Client: The target is a nucleotidyltransferase from Saganbacteria, possibly one domain of it, and the binder is an antibody Fv. Here are the two starting sequences.

Target sequence: MNDKFENLVSQYKKALLRLQDVMTKKKDEYIRDSAIQRFEFTYELAWKGMKAYLKEKGVIEINFPKDVIRTAFKAGLISDDPLWLDMVDTRNQTSHLYKESMAEDVYSKIKKYLPLFEKLNETLL

Starting heavy and light chains: VH: EVQLVESGGGLVQPGGSLRLSCAASGFSISDYAIHWVRQAPGKGLEWVAGISQSRGRTYYADSVKGRFTISADTSKNTAYLQMNSLRAEDTAVYYCARGPPEFPYYSDYWGQGTLVTVSS VL: DIQMTQSPSSLSASVGDRVTITCRASQDIITVLAWYQQKPGKAPKLLISWGNELESGVPSRFSGSGSGTDFTLTISSLQPEDFATYYCQQMDEYPLTFGQGTKVEIK

Folding the sequences together gives this model.
């Protein structure tokens, strides 16, 4: 794997640790918004890491997160867990938080994604 | 074609007020973040304020908190920077720039800037 | 606030030279950093996001590297149109602070 891929994996691990940390804190408005942002960063690095892994295996021109996720499953990088695709929908929701209830809804879903991120981290090492 | 056009700059005395406008075309400010970034003569870039209508959030640099207010009018596709209690150190070219909805923190398109001069 | 320190503040180089510019963050920002180019009298232009992702239409001679607190912008073979001032910006937390800039001048 090249230096670009190794760097992505290292940064993904850091982003995941920051997300795990904020999810241990007592919830308030500021912790919630921080958790949503750390989820965004962790998600972006997760699918970019999958894409880089697949590129090293000769899979190219995958430009959309859902396609990267489906291909990563076929390649054995991740399990066939519907929460991966559910997570894509939750990530899209983070662009539309103009009501506090929308931010609360996204926050309520983050904890269920942690095991997926954790398993991916183990696999990319 | 994506465009951002700033207006409302000019000469103002210390303690005065100005309102800058950032007229957007080719995209909707209801979806994209708008940032104000300023540059004092001969100096570097300083992020001033940001607004995301879709995320319901506004943000300010400490140097302008309580004095500047960022807002947006989606019906006019225009963002504003209301600048009150202006100081000499606020003298700068003010740029508006946009951030994409999925990651609004960097600025992928910029206007040409409007000059604000705060001088007696 | 996260402080961004660029070095050098200016440099002189010839066409064809390899140029490196560094940016140091006052705390770990993972890879959440952008690089911008600004020519005199013009607005800044986005070159790189996420520390190393080239913006569409940016020549491949530009590259970004680094992570955590230390980041580098490299121009592998300097061209006449690359004489400009370069800024890094952290995007990890508000306020979204810039470095002081690095002016690349013709030798």
């Amino acid at each position: 794997m090249n230096d670009k891929f190794e760097n992505l994996v290292s940064q993904y691990k850091k982003a995941l640790l920051r997300l795990q940390d904020v999810m241990t804190k007592k919830k308030d408005e500021y912790i919630r918004d921080s958790a949503i942002q750390r989820f965004e960063f962790t998600y972006e690095l997760a699918w970019k890491g999958m894409k880089a892994y697949l590129k090293e295996k000769g899979v190219i021109e995958i430009n959309f997160p859902k396609d990267v996720i489906r291909t990563a499953f076929k390649a054995g990088l991740i399990s066939d867990d519907p929460l991966w695709l559910d997570m894509v929908d939750t990530r899209n929701q983070t662009s539309h938080l103009y009501k506090e209830s929308m931010a609360e809804d996204v926050y309520s879903k983050i904890k269920k994604y942690l095991p997926l991120f954790e398993k991916l981290n183990e696999t990319l090492l | 074609e994506v465009q951002l056009v700033e207006s409302g700059g000019g000469l103002v005395q210390p303690g005065g007020s100005l309102r800058l406008s950032c007229a957007a075309s080719g995209f909707s400010i209801s979806d994209y973040a708008i940032h104000w970034v300023r540059q004092a003569p001969g100096k570097g870039l300083e992020w001033v304020a940001g607004i995301s209508q879709s995320r319901g959030r506004t943000y300010y640099a400490d140097s302008v908190k309580g004095r500047f207010t960022i807002s947006a009018d989606t019906s006019k596709n225009t963002a504003y920077l209301q600048m009150n209690s202006l100081r000499a150190e606020d003298t700068a070219v003010y740029y508006c720039a946009r951030g994409p909805p999925e990651f609004p923190y960097y600025s992928d398109y910029w206007g040409q800037g409007t000059l604000v001069t705060v001088s007696s | 606030d996260i402080q961004m320190t660029q070095s050098p503040s200016s440099l002189s180089a010839s066409v064809g030279d390899r140029v490196t510019i560094t940016c140091r963050a006052s705390q770990d920002i993972i890879t959440v950093l952008a690089w911008y180019q600004q020519k005199p009298g013009k607005a800044p232009k986005l070159l790189i996001s996420w520390g190393n992702e080239l913006e569409s239409g940016v020549p491949s001679r530009f590259s970004g590297s680094g992570s955590g607190t230390d980041f580098t912008l490299t121009i592998s073979s300097l061209q006449p149109e690359d004489f400009a001032t370069y800024y890094c910006q952290q995007m990890d937390e508000y306020p979204l602070t810039f470095g002081q800039g690095t002016k690349v001048e013709i030798k």

How does this design sit on the target?

Consultant: Residues are counted straight along each chain, not by an antibody numbering scheme. The structures and binding effects we discuss all come from computation, so treat them as reasonable guesses, not measurements.

In the model, the antibody lies across several target helices and a short loop. On the heavy chain, the S54 side chain H-bonds to the backbone of target S95, and S54's backbone bonds with L97 and Y98. Heavy R55 pairs with target E40 and heavy R57 with target D33, though each arginine also sits near a target arginine. In the third heavy loop, the backbones of P101 and E102 reach target S95 and R91, while F103 and Y105 pack on target F41.

The light chain covers the other side. Its I30, V32 and W50 gather around target F41, T31 rests on Q11, and S67 bonds with N7 and Q11. Three acids face target bases: D28 with K14, E53 with K48, and D92 with R18. This design is the first reference.

Client: Take light T31→H + light E53→W. T31 packs on target Q11, and E53 forms a salt bridge with target K48. What does this pair do?

Consultant: The variant is predicted to bind far worse, so the reference stands. Neither new side chain settles into a confident position. Tryptophan has no negative charge to offer K48, which may be part of the reason, but the two swaps come together and can't be separated.

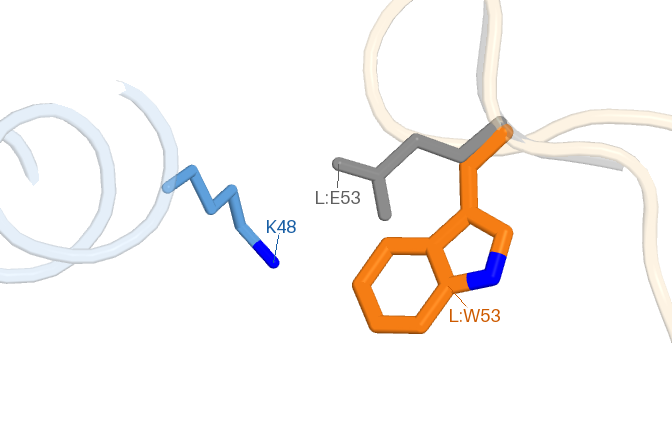
Light E53→W beside target K48, laid onto the earlier design's pose, with the old side chain gray, the new one orange and the target residue blue. Here and below, any dashes link polar atoms that lie close in one sampled model; only those that persist from model to model count as bonds in the text.

Client: Next is light I30→N on its own. The isoleucine packs on target K14 and F41. Does asparagine serve there?

Consultant: This swap is expected to hurt binding badly, and the reference is unchanged. The model gives N30 no reliable placement. Asparagine is polar and a little smaller, so it probably can't replace the greasy contact with F41.

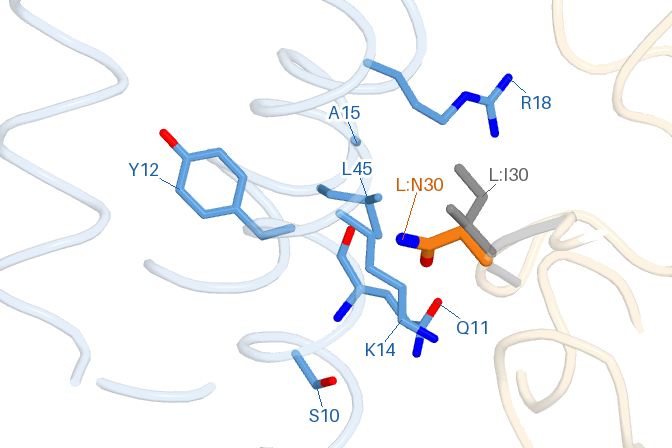
Light I30→N, laid onto the earlier design's pose, near target Q11, K14, A15 and R18.

Client: What about light W50→F? The tryptophan lies against target F41, E44 and L45, and phenylalanine is aromatic too.

Consultant: Even so, the variant is predicted to bind far worse, and W50 stays. F50 only grazes F41 and loses E44 and L45, while heavy R57 gains some packing on target D33. The likely reason is size: the smaller ring covers less of the surface.

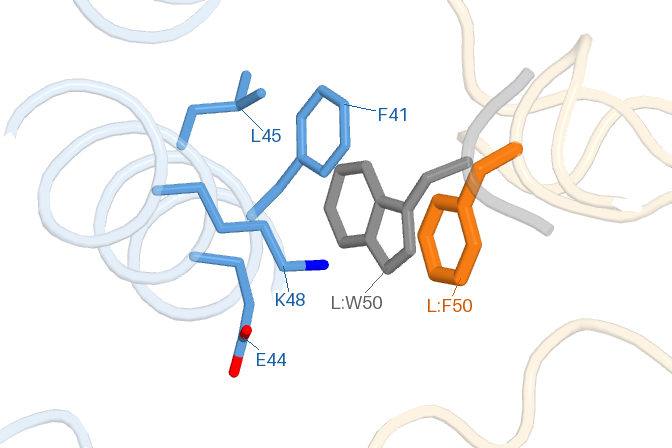
Light W50→F near target F41, E44, L45 and K48.

Client: Now two heavy-chain swaps, S54→A + Y105→N. S54 bonds to S95, L97 and Y98 of the target, while Y105 packs on Q37 and F41 and H-bonds to E40.

Consultant: Together they are expected to hurt a great deal, so neither is kept. Neither new residue is placed with confidence. Alanine lacks the hydroxyl that serves S95, and asparagine lacks an aromatic ring for F41. Either loss could matter, and this variant can't say which weighs more.

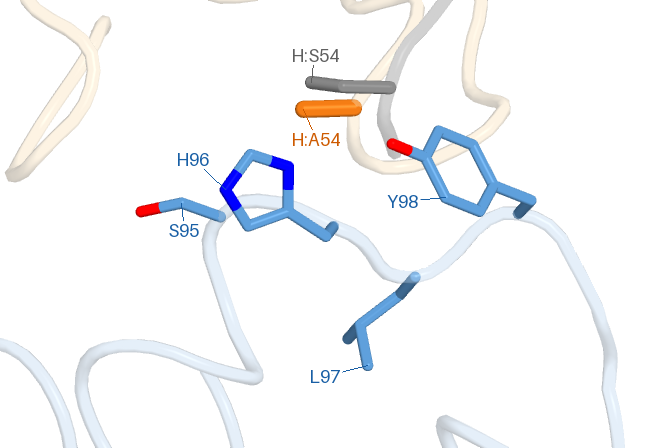
Heavy S54→A near target S95, H96, L97 and Y98.

Client: Consider heavy R57→N + light I30→E. R57 pairs with target D33 but sits close to target R32, and I30 packs on K14 and F41. Might glutamate at 30 pair with K14?

Consultant: No such pairing appears with any confidence, and the variant is predicted to bind far worse. The reference holds. N57 has no charge with which to keep the salt bridge to D33, and E30 puts a charge where a greasy side chain had been. Both may contribute, but the blame can't be divided here.

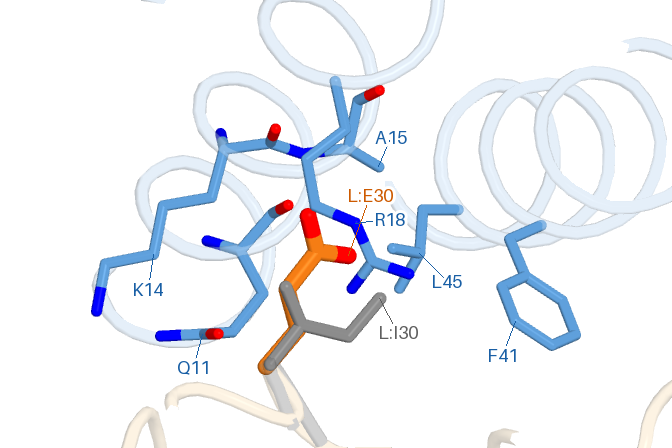
Light I30→E, laid onto the earlier design's pose, near target K14, R18, F41 and L45.

Client: Then light V32→Y. The valine packs on target F41 alone. What happens with a large aromatic residue?

Consultant: This variant is predicted to bind better, so Y32 is carried forward in a new reference. The tyrosine packs on F41 and also reaches L45, and the backbone of light D28 gains an H-bond to target R18. The broader aromatic contact is a plausible reason for the gain.

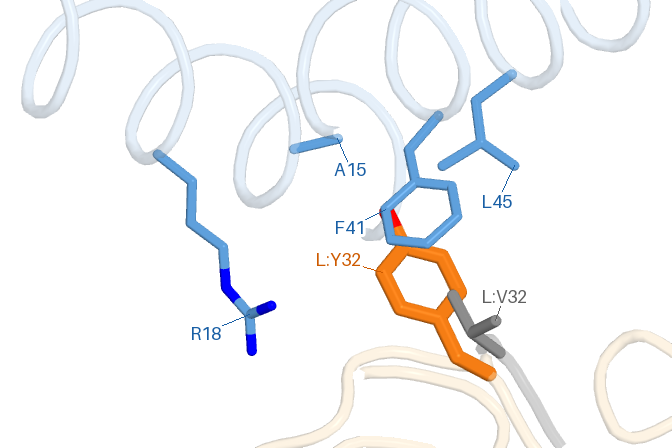
Light V32→Y near target A15, R18, F41 and L45.

Client: On that reference, try heavy S54→E + light Y32→L. S54 still bonds to S95, L97 and Y98, and Y32 packs on F41 and L45.

Consultant: The pair is expected to hurt badly, and both original residues stay. The model is unsure where either new side chain goes. Glutamate is larger than serine and charged, while leucine has no aromatic ring, so each swap gives something up. Which one does the damage remains open.

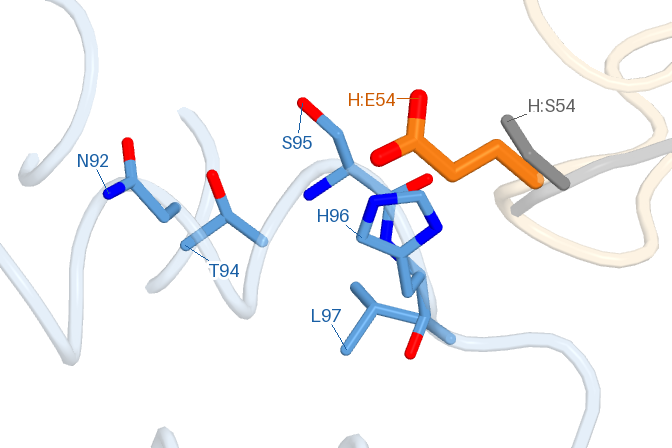
Heavy S54→E, laid onto the earlier design's pose, near target N92, T94, S95 and L97.

Client: Heavy R55→L is a single swap. The arginine pairs with target E40 and packs on S95, but it also sits near R91, another positive charge. Does removing the charge pay off?

Consultant: It doesn't: the variant is predicted to bind far worse, and R55 remains. No confident contact is seen for L55. Leucine can't form a salt bridge, so losing the partner of E40 probably costs more than is gained by easing the repulsion from R91.

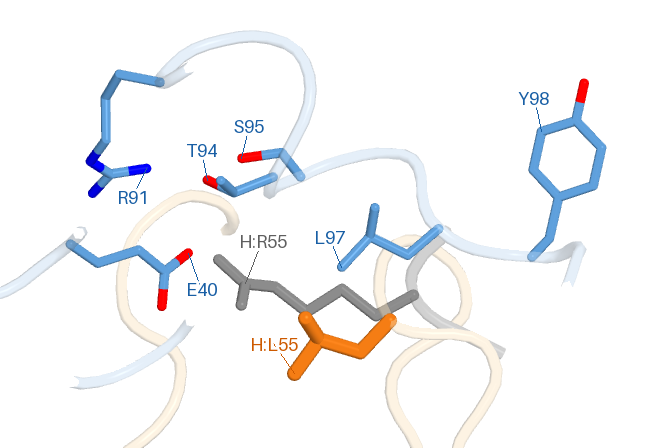
Heavy R55→L, laid onto the earlier design's pose, near target E40, R91 and S95.

Client: Heavy P101→I changes a residue whose listed contact is a backbone H-bond to target S95. Should the side chain matter at all?

Consultant: Apparently it does, since this swap is expected to hurt strongly. The reference keeps P101. I101 isn't confidently placed, though isoleucine has a backbone that could in principle make the same bond. The contacts alone don't explain the result; perhaps the stiffer proline helps hold the loop in shape.

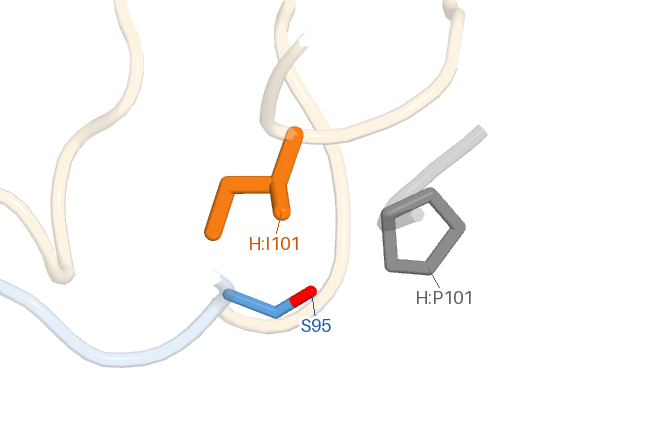
Heavy P101→I, laid onto the earlier design's pose, near target S95.

Client: Next come heavy E102→Q + light I29→L. E102 touches target R91 through a backbone H-bond, and I29 makes only slight contact with target R18.

Consultant: This variant is predicted to bind better, and both swaps join Y32 in the new reference. Q102 keeps the backbone bond, adds a side-chain H-bond to R91 and packs against it. L29 makes the same slight contact as before, and light W50 loses its packing on L45. The new contacts at R91 are the likelier source of the gain, but neither swap is tested alone.

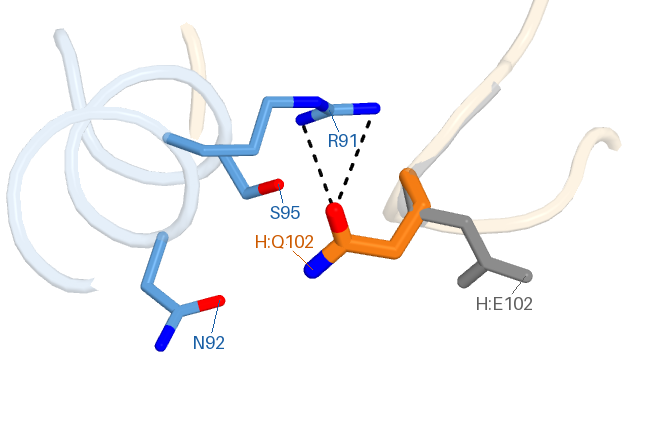
Heavy E102→Q near target R91, N92 and S95.

Client: With Q102 and L29 in place, look at heavy Q102→G + light Y32→N. Q102 bonds to and packs on R91, while Y32 covers F41 and L45.

Consultant: The model expects a large loss of binding, and the reference is kept. Neither replacement finds a dependable position. Glycine has no side chain for R91, and asparagine offers F41 no aromatic ring. Both are sensible suspects, but they are changed together.

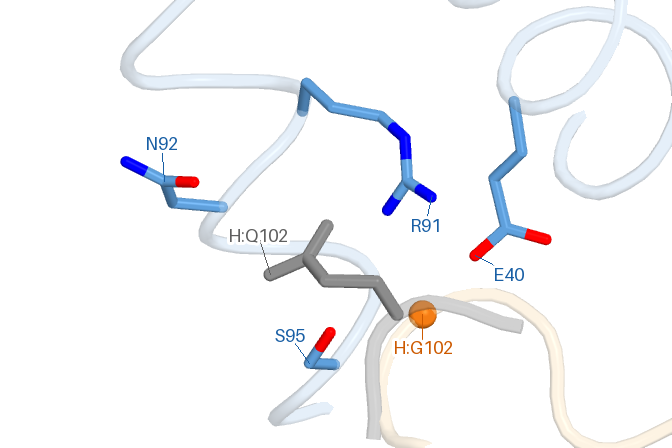
Heavy Q102→G, laid onto the earlier design's pose, near target R91, N92 and S95.

Client: Heavy Y105→F removes just one hydroxyl. Y105 packs on Q37 and F41 and H-bonds to E40. Is the ring enough?

Consultant: Not according to the prediction, which has this variant binding far worse. Y105 stays. F105 has no confident pose, even though its ring could suit F41. Since phenylalanine differs from tyrosine only in lacking the hydroxyl, the lost H-bond to E40 is the natural suspect.

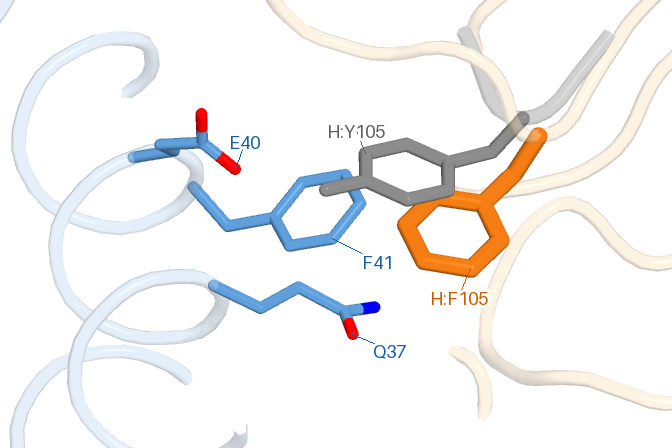
Heavy Y105→F, laid onto the earlier design's pose, near target Q37, E40 and F41.

Client: Back to light I30, this time I30→Q. In the present reference the isoleucine packs on Q11, K14, A15 and R18. Glutamine is longer than asparagine and has no charge, unlike glutamate.

Consultant: It is still expected to hurt badly, and I30 is retained. Q30 isn't placed reliably either. With asparagine, also tested alone, giving the same result, polarity looks like the common problem.

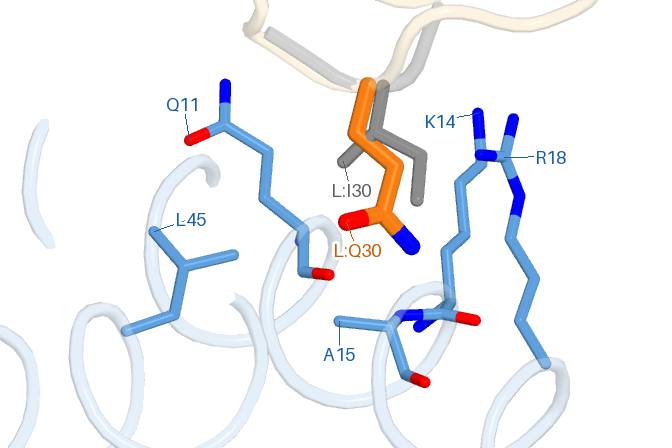
Light I30→Q, laid onto the earlier design's pose, near target Q11, K14, A15 and R18.

Client: How about light L29→P? L29 has only a slight contact with target R18, so there seems little to lose.

Consultant: Yet the variant is predicted to bind far worse, and L29 stays. P29 itself gains contact, packing on K14 and R18, and the backbone of light T31 gains an H-bond to Q11. Elsewhere, heavy Q102 stops packing on R91, heavy F103 on E44 and light I30 on Q11. Proline's rigidity may disturb the loop, but the contacts don't settle why the loss is so large.

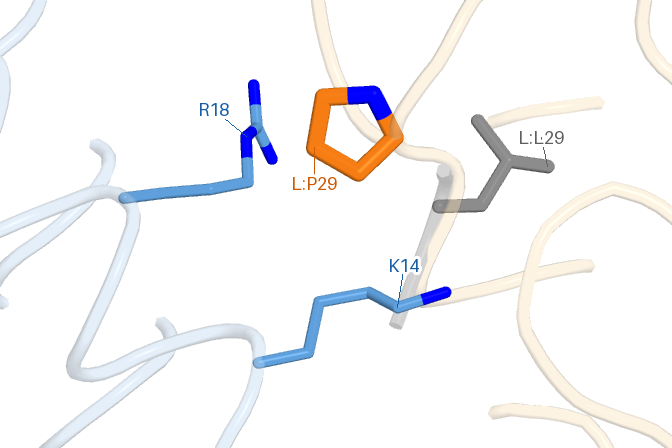
Light L29→P near target K14 and R18, with the old binder laid onto the new pose.

Client: Heavy F103→H replaces a ring that packs on target E40, F41 and E44. Two of those are acids, so might histidine suit them?

Consultant: The variant is predicted to bind worse, though not by the wide margin seen with many others, and F103 is kept. H103 holds the same packing and even adds H-bonds to E44 and R91. Heavy Y105, however, loses its H-bond to E40, which may outweigh those gains.

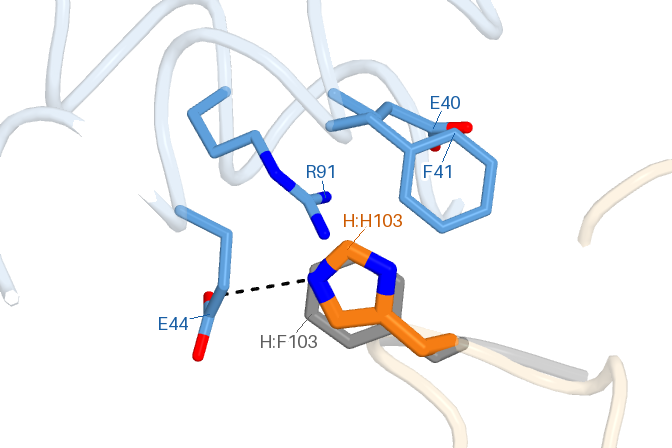
Heavy F103→H near target E40, F41, E44 and R91.

Client: Then light Y32→N + light E53→G. Y32 packs on F41 and L45, and E53 pairs with K48.

Consultant: This pair is expected to hurt greatly, so the reference doesn't move. N32 still packs on F41 but loses L45, and G53 holds no steady contact with the target. Heavy Q102 also loses its packing on R91, and light D28 its backbone bond to R18. Glycine can't supply the charge that pairs with K48, a likely part of the loss, but the shares stay unknown.

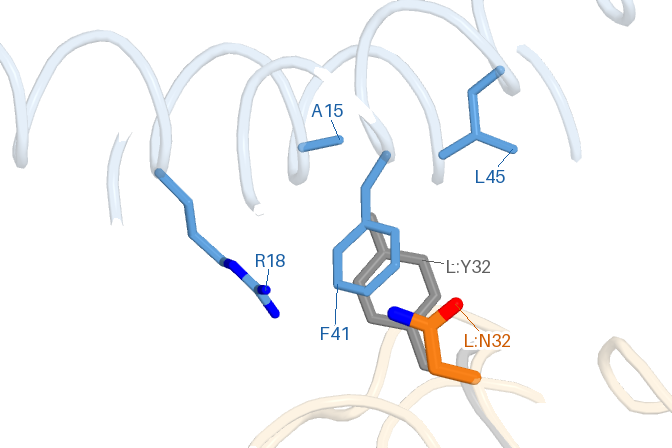
Light Y32→N near target A15, R18, F41 and L45.

Client: And heavy Q102→D + heavy F103→Y? Q102 bonds to and packs on R91, and F103 packs on E40, F41 and E44.

Consultant: The variant is predicted to bind far worse, and both residues stay as they are. Neither D102 nor Y103 is confidently placed. Aspartate's charge is opposite to R91's, so charge alone doesn't explain the result, and the two swaps can't be told apart.

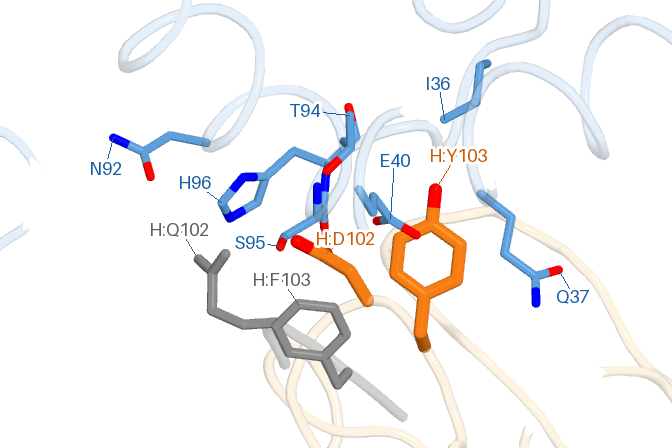
Heavy Q102→D and heavy F103→Y, laid onto the earlier design's pose, near target Q37, E40, N92 and S95.

Client: Which design stands at the end?

Consultant: The reference with light V32→Y, heavy E102→Q and light I29→L, which is predicted to bind far better than the starting design.

Final heavy and light chains: VH: EVQLVESGGGLVQPGGSLRLSCAASGFSISDYAIHWVRQAPGKGLEWVAGISQSRGRTYYADSVKGRFTISADTSKNTAYLQMNSLRAEDTAVYYCARGPPQFPYYSDYWGQGTLVTVSS VL: DIQMTQSPSSLSASVGDRVTITCRASQDLITYLAWYQQKPGKAPKLLISWGNELESGVPSRFSGSGSGTDFTLTISSLQPEDFATYYCQQMDEYPLTFGQGTKVEIK

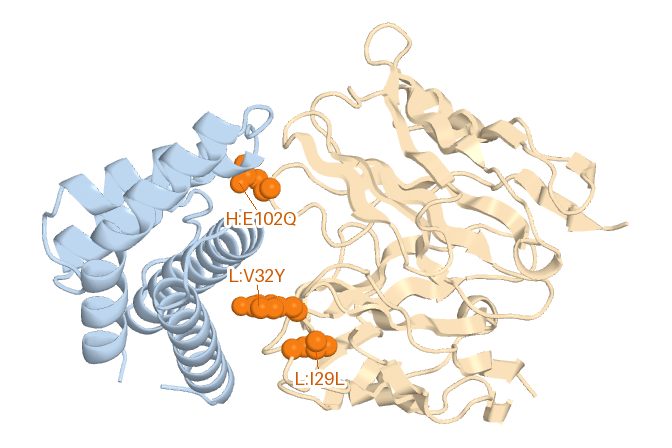
The whole final complex, target pale blue and binder pale orange, with the side chains that differ from the start as orange spheres.

Client: So what does this target want from a binder?

Consultant: The predictions favor a greasy and aromatic centre around target F41, ringed by well-matched polar contacts. Light position 50 calls for the full size of tryptophan. Light 30 calls for a greasy side chain, since asparagine and glutamine each fail there alone in the model. At light 32, tyrosine is favored over valine; leucine and asparagine appear only in poor pairs, so the case against them is weaker.

On the heavy chain, position 105 wants both tyrosine's ring and its hydroxyl, and 103 favors phenylalanine over histidine. Position 55 wants an arginine for E40, despite R91 nearby. Proline is favored at 101, for reasons the contacts leave unclear. At 102, glutamine looks well suited to R91, though it arrives together with light L29. Light 29 tolerates leucine but not proline.

Heavy S54 and R57 and light T31 and E53 are changed only in pairs, so keeping them is the cautious choice, not a proven need. The acids at light 28 and 92 face target bases and are never tested. Above all, the predictions advise against polar side chains at light 30, a smaller ring at light 50, and the loss of a charge or hydroxyl that serves E40.